# A nanobody against a helical patch of TsaE

A phenylalanine stands out on the helical patch considered here, the only aromatic side chain among leucines, isoleucines and a few polar residues. The target is the tRNA threonylcarbamoyladenosine biosynthesis protein TsaE from Helicobacter, and the binder is a 116-residue nanobody. Every structure and outcome below reflects a computed view of the interface, not a laboratory measurement.

Target sequence: MEWILKEEELAKLAQILDLKNHQGIYLLSGDLASGKTTLVKALVNALGSKAKVTSPTFLTALDYGNHIYHYDIYNKDLKELFALGFLEEIEKEGWHFIEWGDENLAKILQQIGLPFCRIIINIEQNQRKYSIQGTLCTH

Starting nanobody: EVQLVESGGGLVQAGGSLGLSCSASGLVFSILLEGWYRQAPGKQREFVARITRAGGINYADTVKGRFTISRDNAKNTVYLQMNSLKPEDTAVYYCSSFTASLDVYWGQGTLVTVSS

Predicted starting complex, target first:
């Protein structure tokens, strides 16, 4: 399922996801500068949070309160992340927005039975196309 | 290298109870998560329950309130207590583990048949 949305229309994606009723893991994929952090800002705002959303530079995770968590795993070793407790972290109650959550992480989550939503951002002719996959968001 | 052996399967009437156990051996220190899956005839394997090393527990919606997962770390054994069983619970039940090497290991399965 795919949508072409402008930045000001990203609240519509939160409605499509039924975000408020579907806590869990949200994997955000897209090339550099595709708008992953901008998407997190829109989704966090749609959950009613006034938190200042920033890119989690050098840190793996930011906690925005109200069970809203934001991660950037760009160039991180998944074996090292899981050894340091990443599994326990993303299983906490709440919304877990994981930038650079790619196909490798999605495969692991599927193998271990953790529901997720993967949001893929593609830039086509100055438009952003959003594709969603996964059992958390195909309801 | 983790080896998993399930036991406790059998025939039970609807509304009854059955307990499964899964014994782990080998590099058990590397286990990050253990779980139960099931596969009914002609269907895909589906998630039932899991427990993490830190004790986090999750259930499939279809079993919440009826099934309980637990773990005995001294015995390296994970249990699945199944209550209020329905014919729809009939399946081969598999124990699984996910390790620090990002590998998933499976047992051979144990058959649970729930008759009406």
């Amino acid at each position: 399922m795919e949508w072409i949305l402008k930045e000001e229309e990203l609240a519509k994606l939160a409605q499509i996801l039924d975000l408020k009723n579907h806590q869990g893991i949200y994997l955000l994929s897209g090339d550099l500068a595709s708008g992953k952090t901008t998407l997190v800002k829109a989704l966090v705002n749609a959950l009613g949070s006034k938190a200042k959303v920033t890119s989690p530079t050098f840190l793996t995770a930011l906690d925005y309160g109200n069970h809203i968590y934001h991660y950037d795993i760009y160039n991180k070793d998944l074996k090292e992340l899981f050894a340091l407790g990443f599994l326990e972290e993303i299983e906490k109650e709440g919304w877990h927005f994981i930038e650079w959550g790619d196909e490798n992480l999605a495969k692991i989550l599927q193998q271990i039975g953790l529901p997720f939503c993967r949001i893929i951002i593609n830039i086509e002719q100055n438009q952003r196309k959003y594709s969603i996959q996964g059992t958390l968001c195909t309801h | 290298e983790v080896q998993l052996v399930e036991s406790g399967g059998g025939l039970v009437q609807a509304g009854g109870s059955l307990g499964l156990s899964c014994s782990a051996s080998g590099l058990v220190f590397s286990i990050l998560l253990e779980g139960w899956y099931r596969q009914a005839p002609g269907k895909q394997r589906e998630f039932v329950a899991r427990i993490t090393r830190a004790g986090g527990i999750n259930y499939a919606d279809t079993v919440k309130g009826r099934f309980t997962i637990s773990r005995d770390n001294a015995k390296n054994t994970v249990y699945l207590q199944m209550n209020s069983l329905k014919p729809e619970d009939t399946a081969v039940y598999y124990c699984s583990s996910f390790t620090a090497s990002l590998d998933v290991y499976w047992g051979q399965g144990t058959l649970v048949t729930v008759s009406s």

Numbering runs sequentially along each chain, without an antibody scheme. Of the nanobody's three binding loops, CDR1 and CDR3 initially cover nonpolar surface around the target's phenylalanine, F82, while CDR2 faces the target's glutamates E88 and E91. Each variant is made from, and compared with, the best design so far, called the baseline.

## The surface around the target's F82

Under the F98W substitution in CDR3, interaction with the target is predicted to be disfavored. The original ring lies against the target's F82, I108 and I112, whereas the tryptophan variant cannot be placed reliably. The larger indole may be hard to accommodate in this particular baseline, which keeps F98.

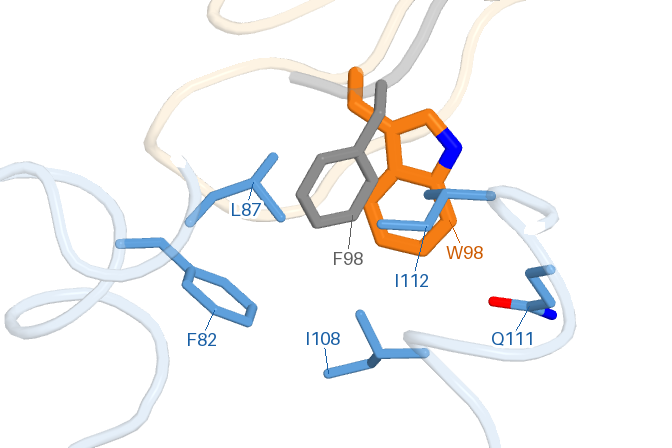
F98W beside target F82, L87, I108, Q111 and I112, with the old side chain gray, the new one orange and target residues blue. Throughout, dashed lines are the polar contacts of just the one model drawn; the text goes by what most predictions agree on, which may be fewer bonds.

Calculations on L32Y+T52I indicate that the pair disfavors complex formation. In the baseline, L32 in CDR1 rests on the target's F82, and T52 in CDR2 grazes its L87, E88 and E91. The variant has no dependable binding geometry, so neither larger side chain can be singled out, and both are dropped.

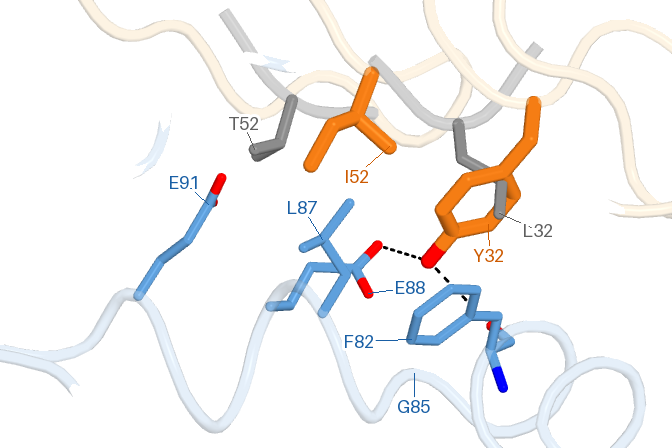
L32Y+T52I with target F82, L87, E88 and E91.

The A54S+F98L variant is expected to bind about as tightly as the baseline. In CDR2, serine turns a simple contact with target E88 into a hydrogen bond. The smaller L98 keeps target F82 but loses I108 and I112, and the binder's R50 leaves target G113 and L114. Gains and losses may cancel, and the baseline stays.

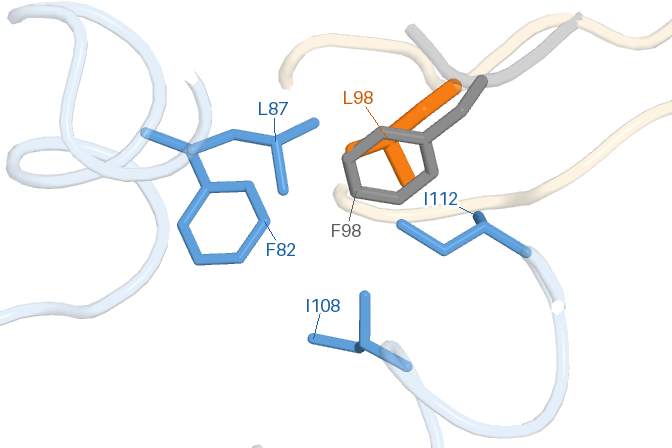
F98L with target F82, L87, I108 and I112.

In the L32F+N58Q variant, predicted recognition of the target is poorer than in the baseline. An aromatic ring again replaces the leucine next to target F82, while N58 in CDR2, which only brushes target E91, is lengthened. Crowding at binder position 32 is plausible, but the modelled complex is too uncertain to show it. Neither substitution is kept.

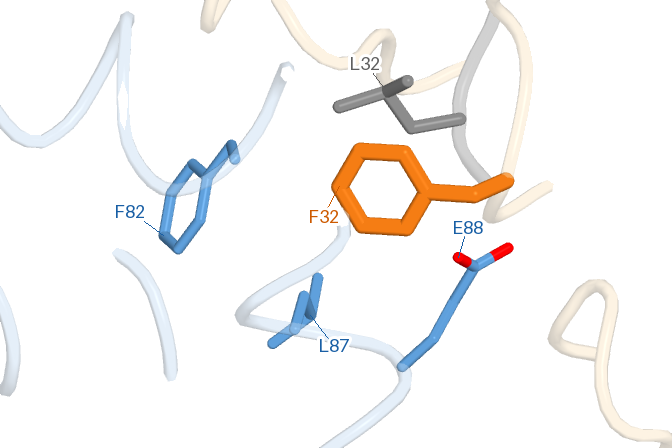
L32F with target F82, L87 and E88.

## CDR2 and the target's glutamates

Under T52H+G56T, interaction with the target is predicted to be strongly favored. Where threonine hardly reached, H52 lies against the target's L87 and E88 and hydrogen-bonds to E91. T56, replacing a glycine with no lasting contact, nestles against target E88 and bonds to it through both backbone and side chain.

Elsewhere, the binder's Y37, N58 and F98 gain contact with target I112, E91 and L87, respectively, while its R50 leaves target G113 and L114 and its A54 eases off E88. Supplying hydrogen-bond donors to both carboxylates probably explains the gain, though the credit cannot be divided. The pair enters the baseline.

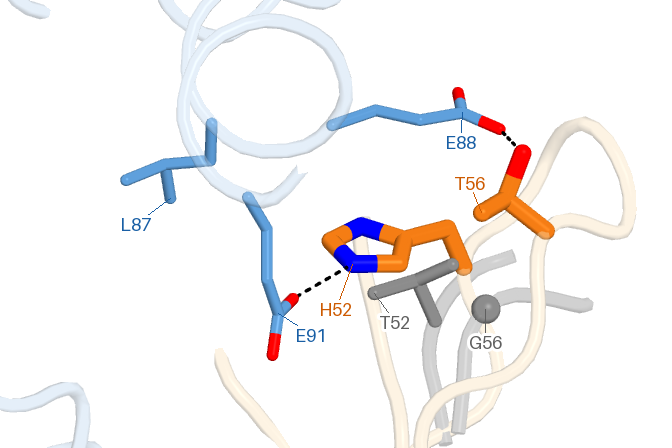
T52H+G56T with target L87, E88 and E91.

For L33I+R50P, the calculations indicate that complex formation is strongly disfavored. L33 in CDR1 is only a marginal contact, but R50 in CDR2 forms a salt bridge with target E91 and a hydrogen bond to the backbone of target I112. Proline can do neither and may distort the nanobody's strand. No credible complex emerges, and the pair is discarded.

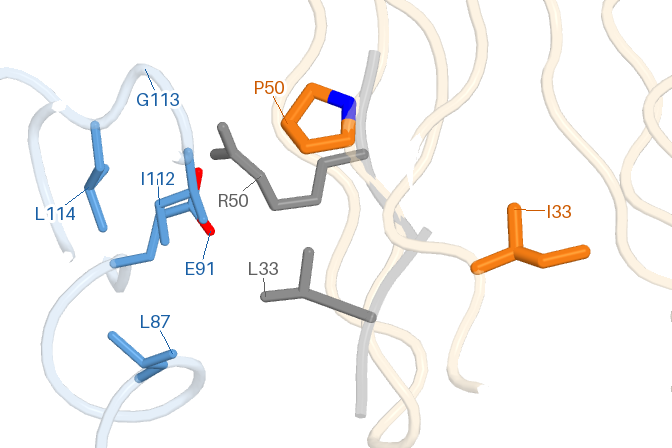
L33I+R50P laid onto the earlier design's pose, with target L87, E91, I112, G113 and L114.

Taken alone, A54S is predicted to tighten binding relative to the baseline. Alanine now only skims target E88, whereas the serine hydroxyl hydrogen-bonds to it, with no other contact changing. A small donor appears to suit this spot beside the carboxylate, and S54 is carried forward.

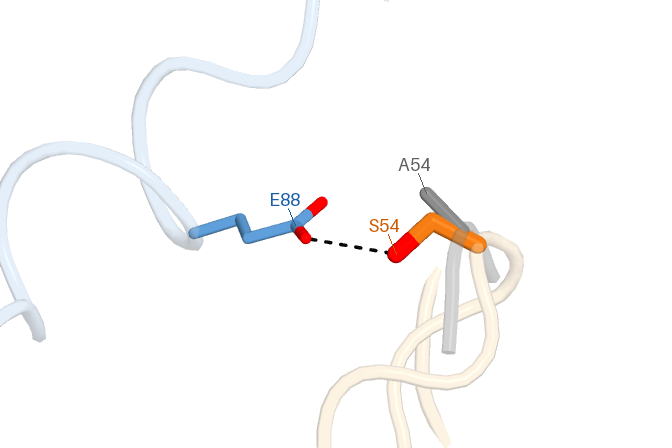
A54S beside target E88.

In the I57T variant, modelled recognition is about equal to that of the baseline. Neither side chain at this CDR2 position holds a contact with the target, which may explain the indifference. The binder's L33 settles against target L87 without evident benefit, and I57 stays.

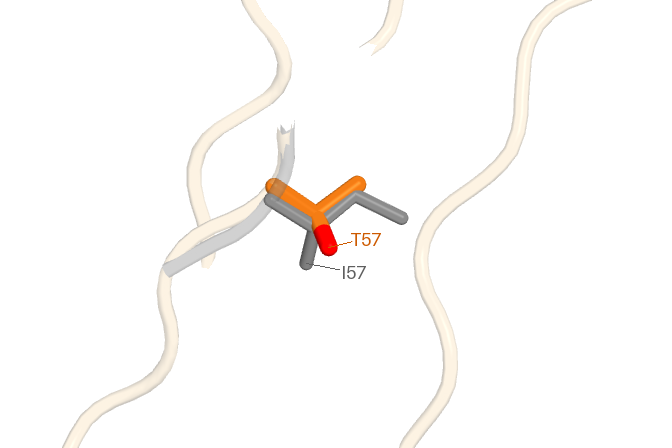
I57T, with no target residue close enough to be drawn.

Under H52L+T99V, the interaction is expected to be strongly disfavored. L52 touches target L87 and E91 but cannot replace histidine's hydrogen bond to E91, and the binder's S54 loses its bond to target E88. Position 99 in CDR3 makes no steady contact either way. Lost polar pairing is therefore the likelier cause, although valine could affect its own loop. The baseline stands.

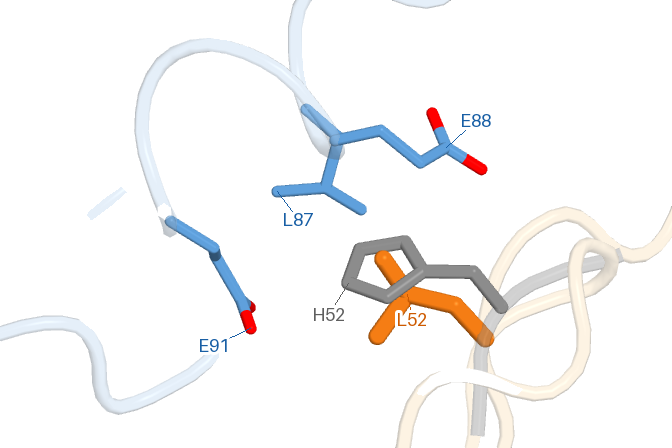
H52L with target L87, E88 and E91.

Calculations on L32D+R53G indicate less favorable complex formation. Aspartate gives up leucine's contact with target F82, as one might expect of a short, charged group beside an aromatic ring. Position 53 in CDR2 has no lasting target contact before or after, though glycine might loosen the loop. Neither substitution is retained.

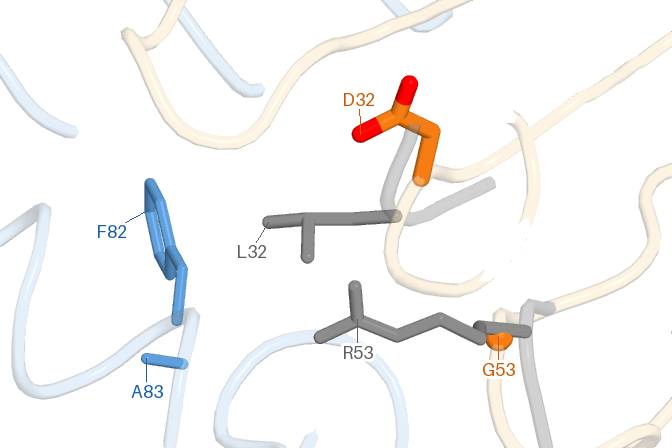
L32D+R53G with target F82 and A83.

On its own, S54N is predicted to bind the target less tightly than the baseline. Asparagine touches target E88 without reproducing serine's hydrogen bond, and the nearby binder residue T56 loses a hydrogen bond and its close fit to the same glutamate. Polarity alone seems insufficient, since a donor also needs suitable size and reach. S54 remains.

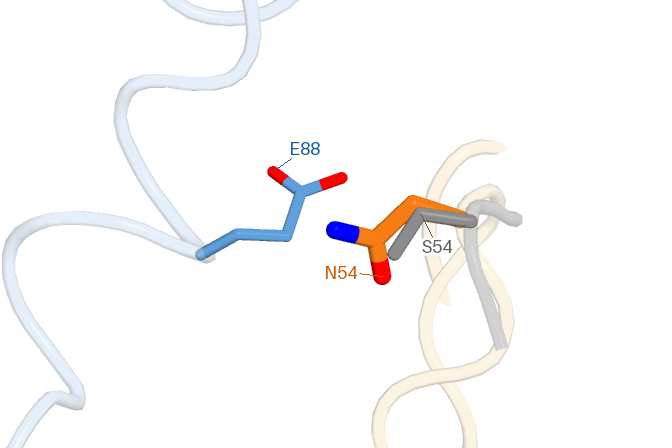
S54N beside target E88.

## Around the target's L87 and E91

In the N58F+F98W variant, computed recognition roughly matches the baseline. F58 extends its position's contact from target E91 to K92 as well. W98 leaves target F82 and L87, keeps I108 and I112, and adds Q111, which the binder's V104 releases. Tryptophan thus seems tolerable here, perhaps because of the remodelled CDR2 or compensation by F58, but the pair is not adopted.

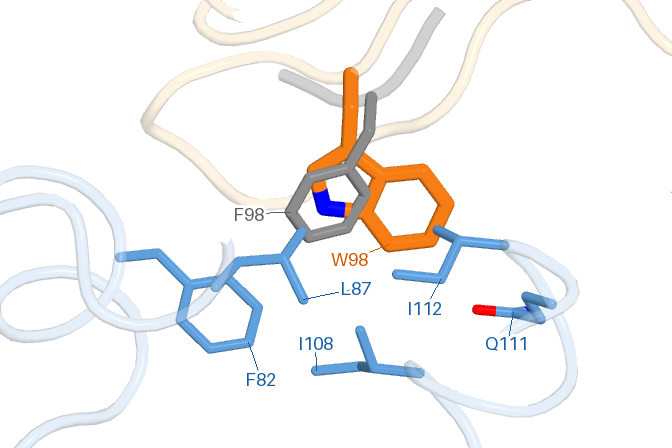
F98W with target F82, L87, I108, Q111 and I112.

Under L33S+N58S, interaction with the target is predicted to be favored. S33 only grazes target L87, as leucine did, and S58 makes less contact with target E91 than asparagine did. In CDR3, L102 gains contact with target L78. These small shifts do not clearly explain the improvement, but both serines join the baseline.

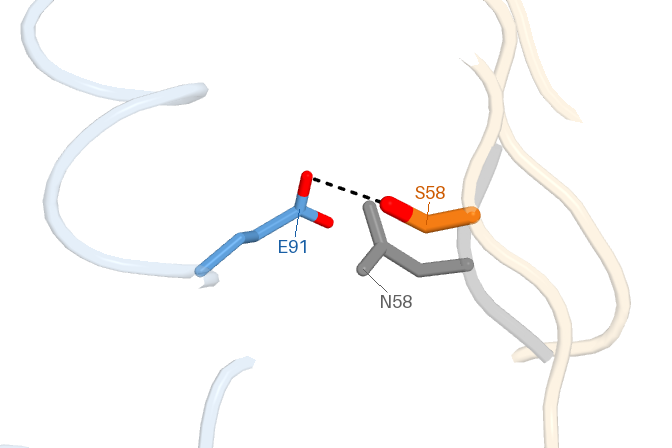
N58S beside target E91.

The calculations find R50H+A100D roughly neutral toward complex formation. H50 gives up arginine's salt bridge and backbone bond, but hydrogen-bonds to target E91 and lies against L87, E88 and E91. The binder's S33 gains a bond to target E88, while its H52 and S54 lose their bonds to the glutamates. Position 100 in CDR3 remains at the fringe of target K79. The exchanges seem to balance, and the baseline is unchanged.

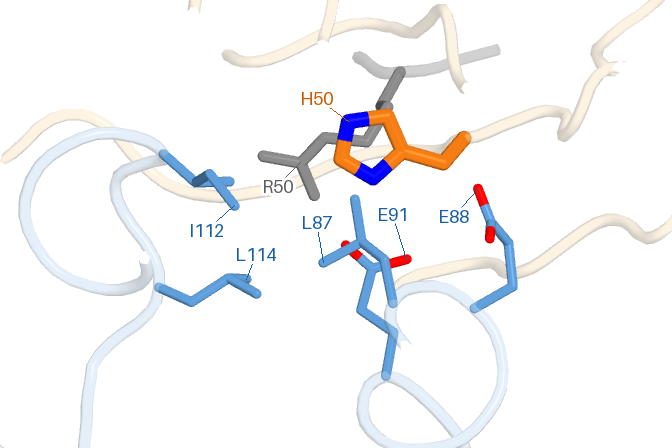
R50H with target L87, E88, E91, I112 and L114.

## CDR3 along the target's helices

The L102I+V104Q variant is expected to bind far less tightly than the baseline. I102 meets the same target residues as leucine, namely L78, K79, F82 and I108, while Q104 keeps target Q111 and adds I112. The contacts do not account for the loss. Isoleucine's branching near the backbone or a partly buried glutamine amide could be costly, and both substitutions are dropped.

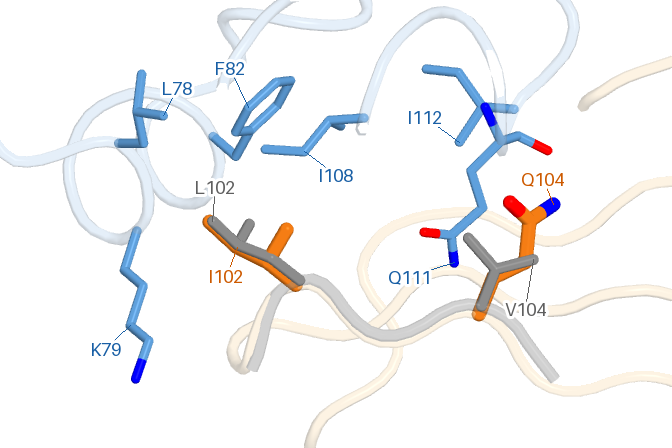
L102I+V104Q with target L78, K79, F82, I108, Q111 and I112.

In the R50S+L102I variant, predicted recognition is much poorer than in the baseline. S50 hydrogen-bonds to target E91 but lacks the salt bridge and the bond to the backbone of target I112. I102 again keeps leucine's partners. Isoleucine is suspect because it appears in both of these large losses, yet it is never tested alone, and serine may simply be too small at position 50. The baseline holds.

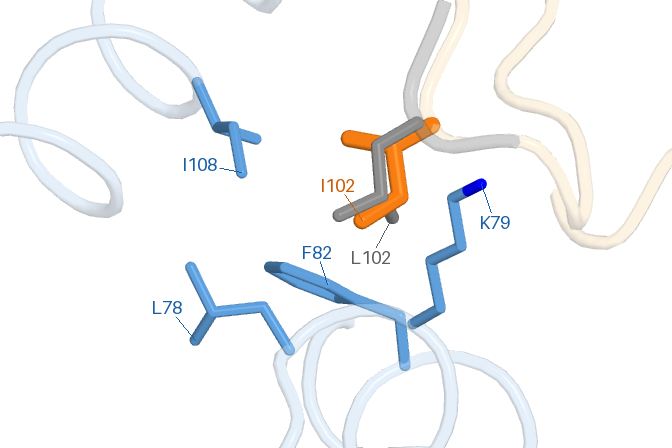
L102I with target L78, K79, F82 and I108.

Under S101G, the interaction is predicted to be essentially unaffected. Serine and glycine alike only brush target K79, so this CDR3 hydroxyl appears to contribute little. S101 is retained.

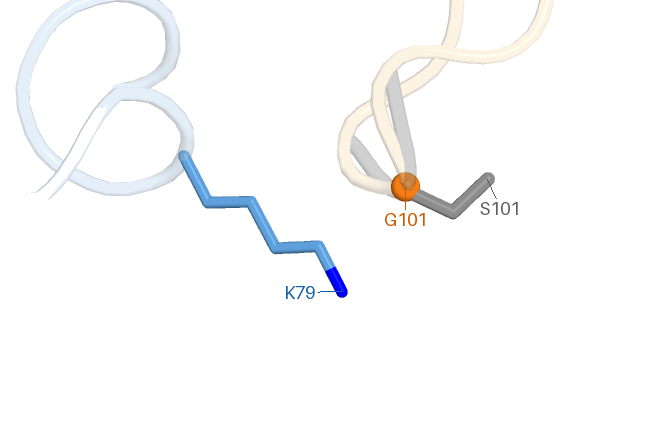
S101G beside target K79.

## The interface as a whole

The best design carries L33S+T52H+A54S+G56T+N58S. It is predicted to bind far better than the starting nanobody, with moderate confidence in its modelled interface.

Final sequence: EVQLVESGGGLVQAGGSLGLSCSASGLVFSILSEGWYRQAPGKQREFVARIHRSGTISYADTVKGRFTISRDNAKNTVYLQMNSLKPEDTAVYYCSSFTASLDVYWGQGTLVTVSS

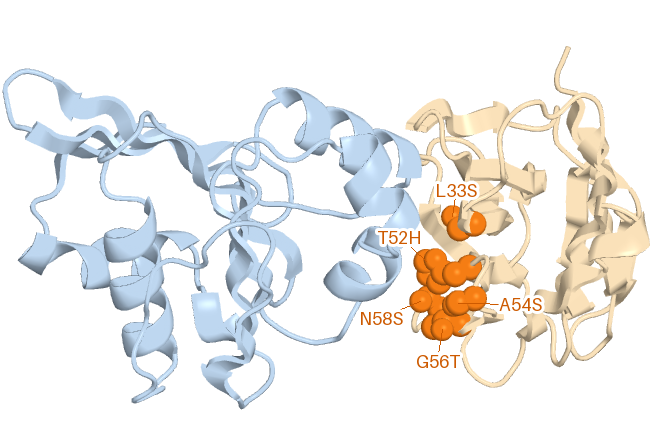
The whole final complex, with the target pale blue, the binder pale orange and side chains that differ from the start as orange spheres.

At the target's E88 and E91, the predictions favor well-placed hydrogen-bond donors from CDR2. The binder's S54 and T56 offer small hydroxyl groups to E88, while its H52 and R50 pair with E91. Only S54 has its benefit isolated. Serines at binder positions 33 and 58 are favored together, for reasons that remain unclear.

On the target's nonpolar surface, the predictions favor keeping the binder's hydrophobic L32, F98 and L102 around F82, with the latter two also reaching target I108. Framework Y37 and CDR3's V104 complete the interface at target I112 and Q111.

The clearest substitution to avoid is the bulkier asparagine at binder position 54. Paired variants also argue, less directly, against aromatic or acidic residues at 32, proline or serine at 50, purely aliphatic residues at 52 and isoleucine at 102. Tryptophan at 98 brings no predicted gain in either setting. Overall, the models favor a binder that preserves its hydrophobic fit around the phenylalanine and meets the glutamates with donors of suitable reach.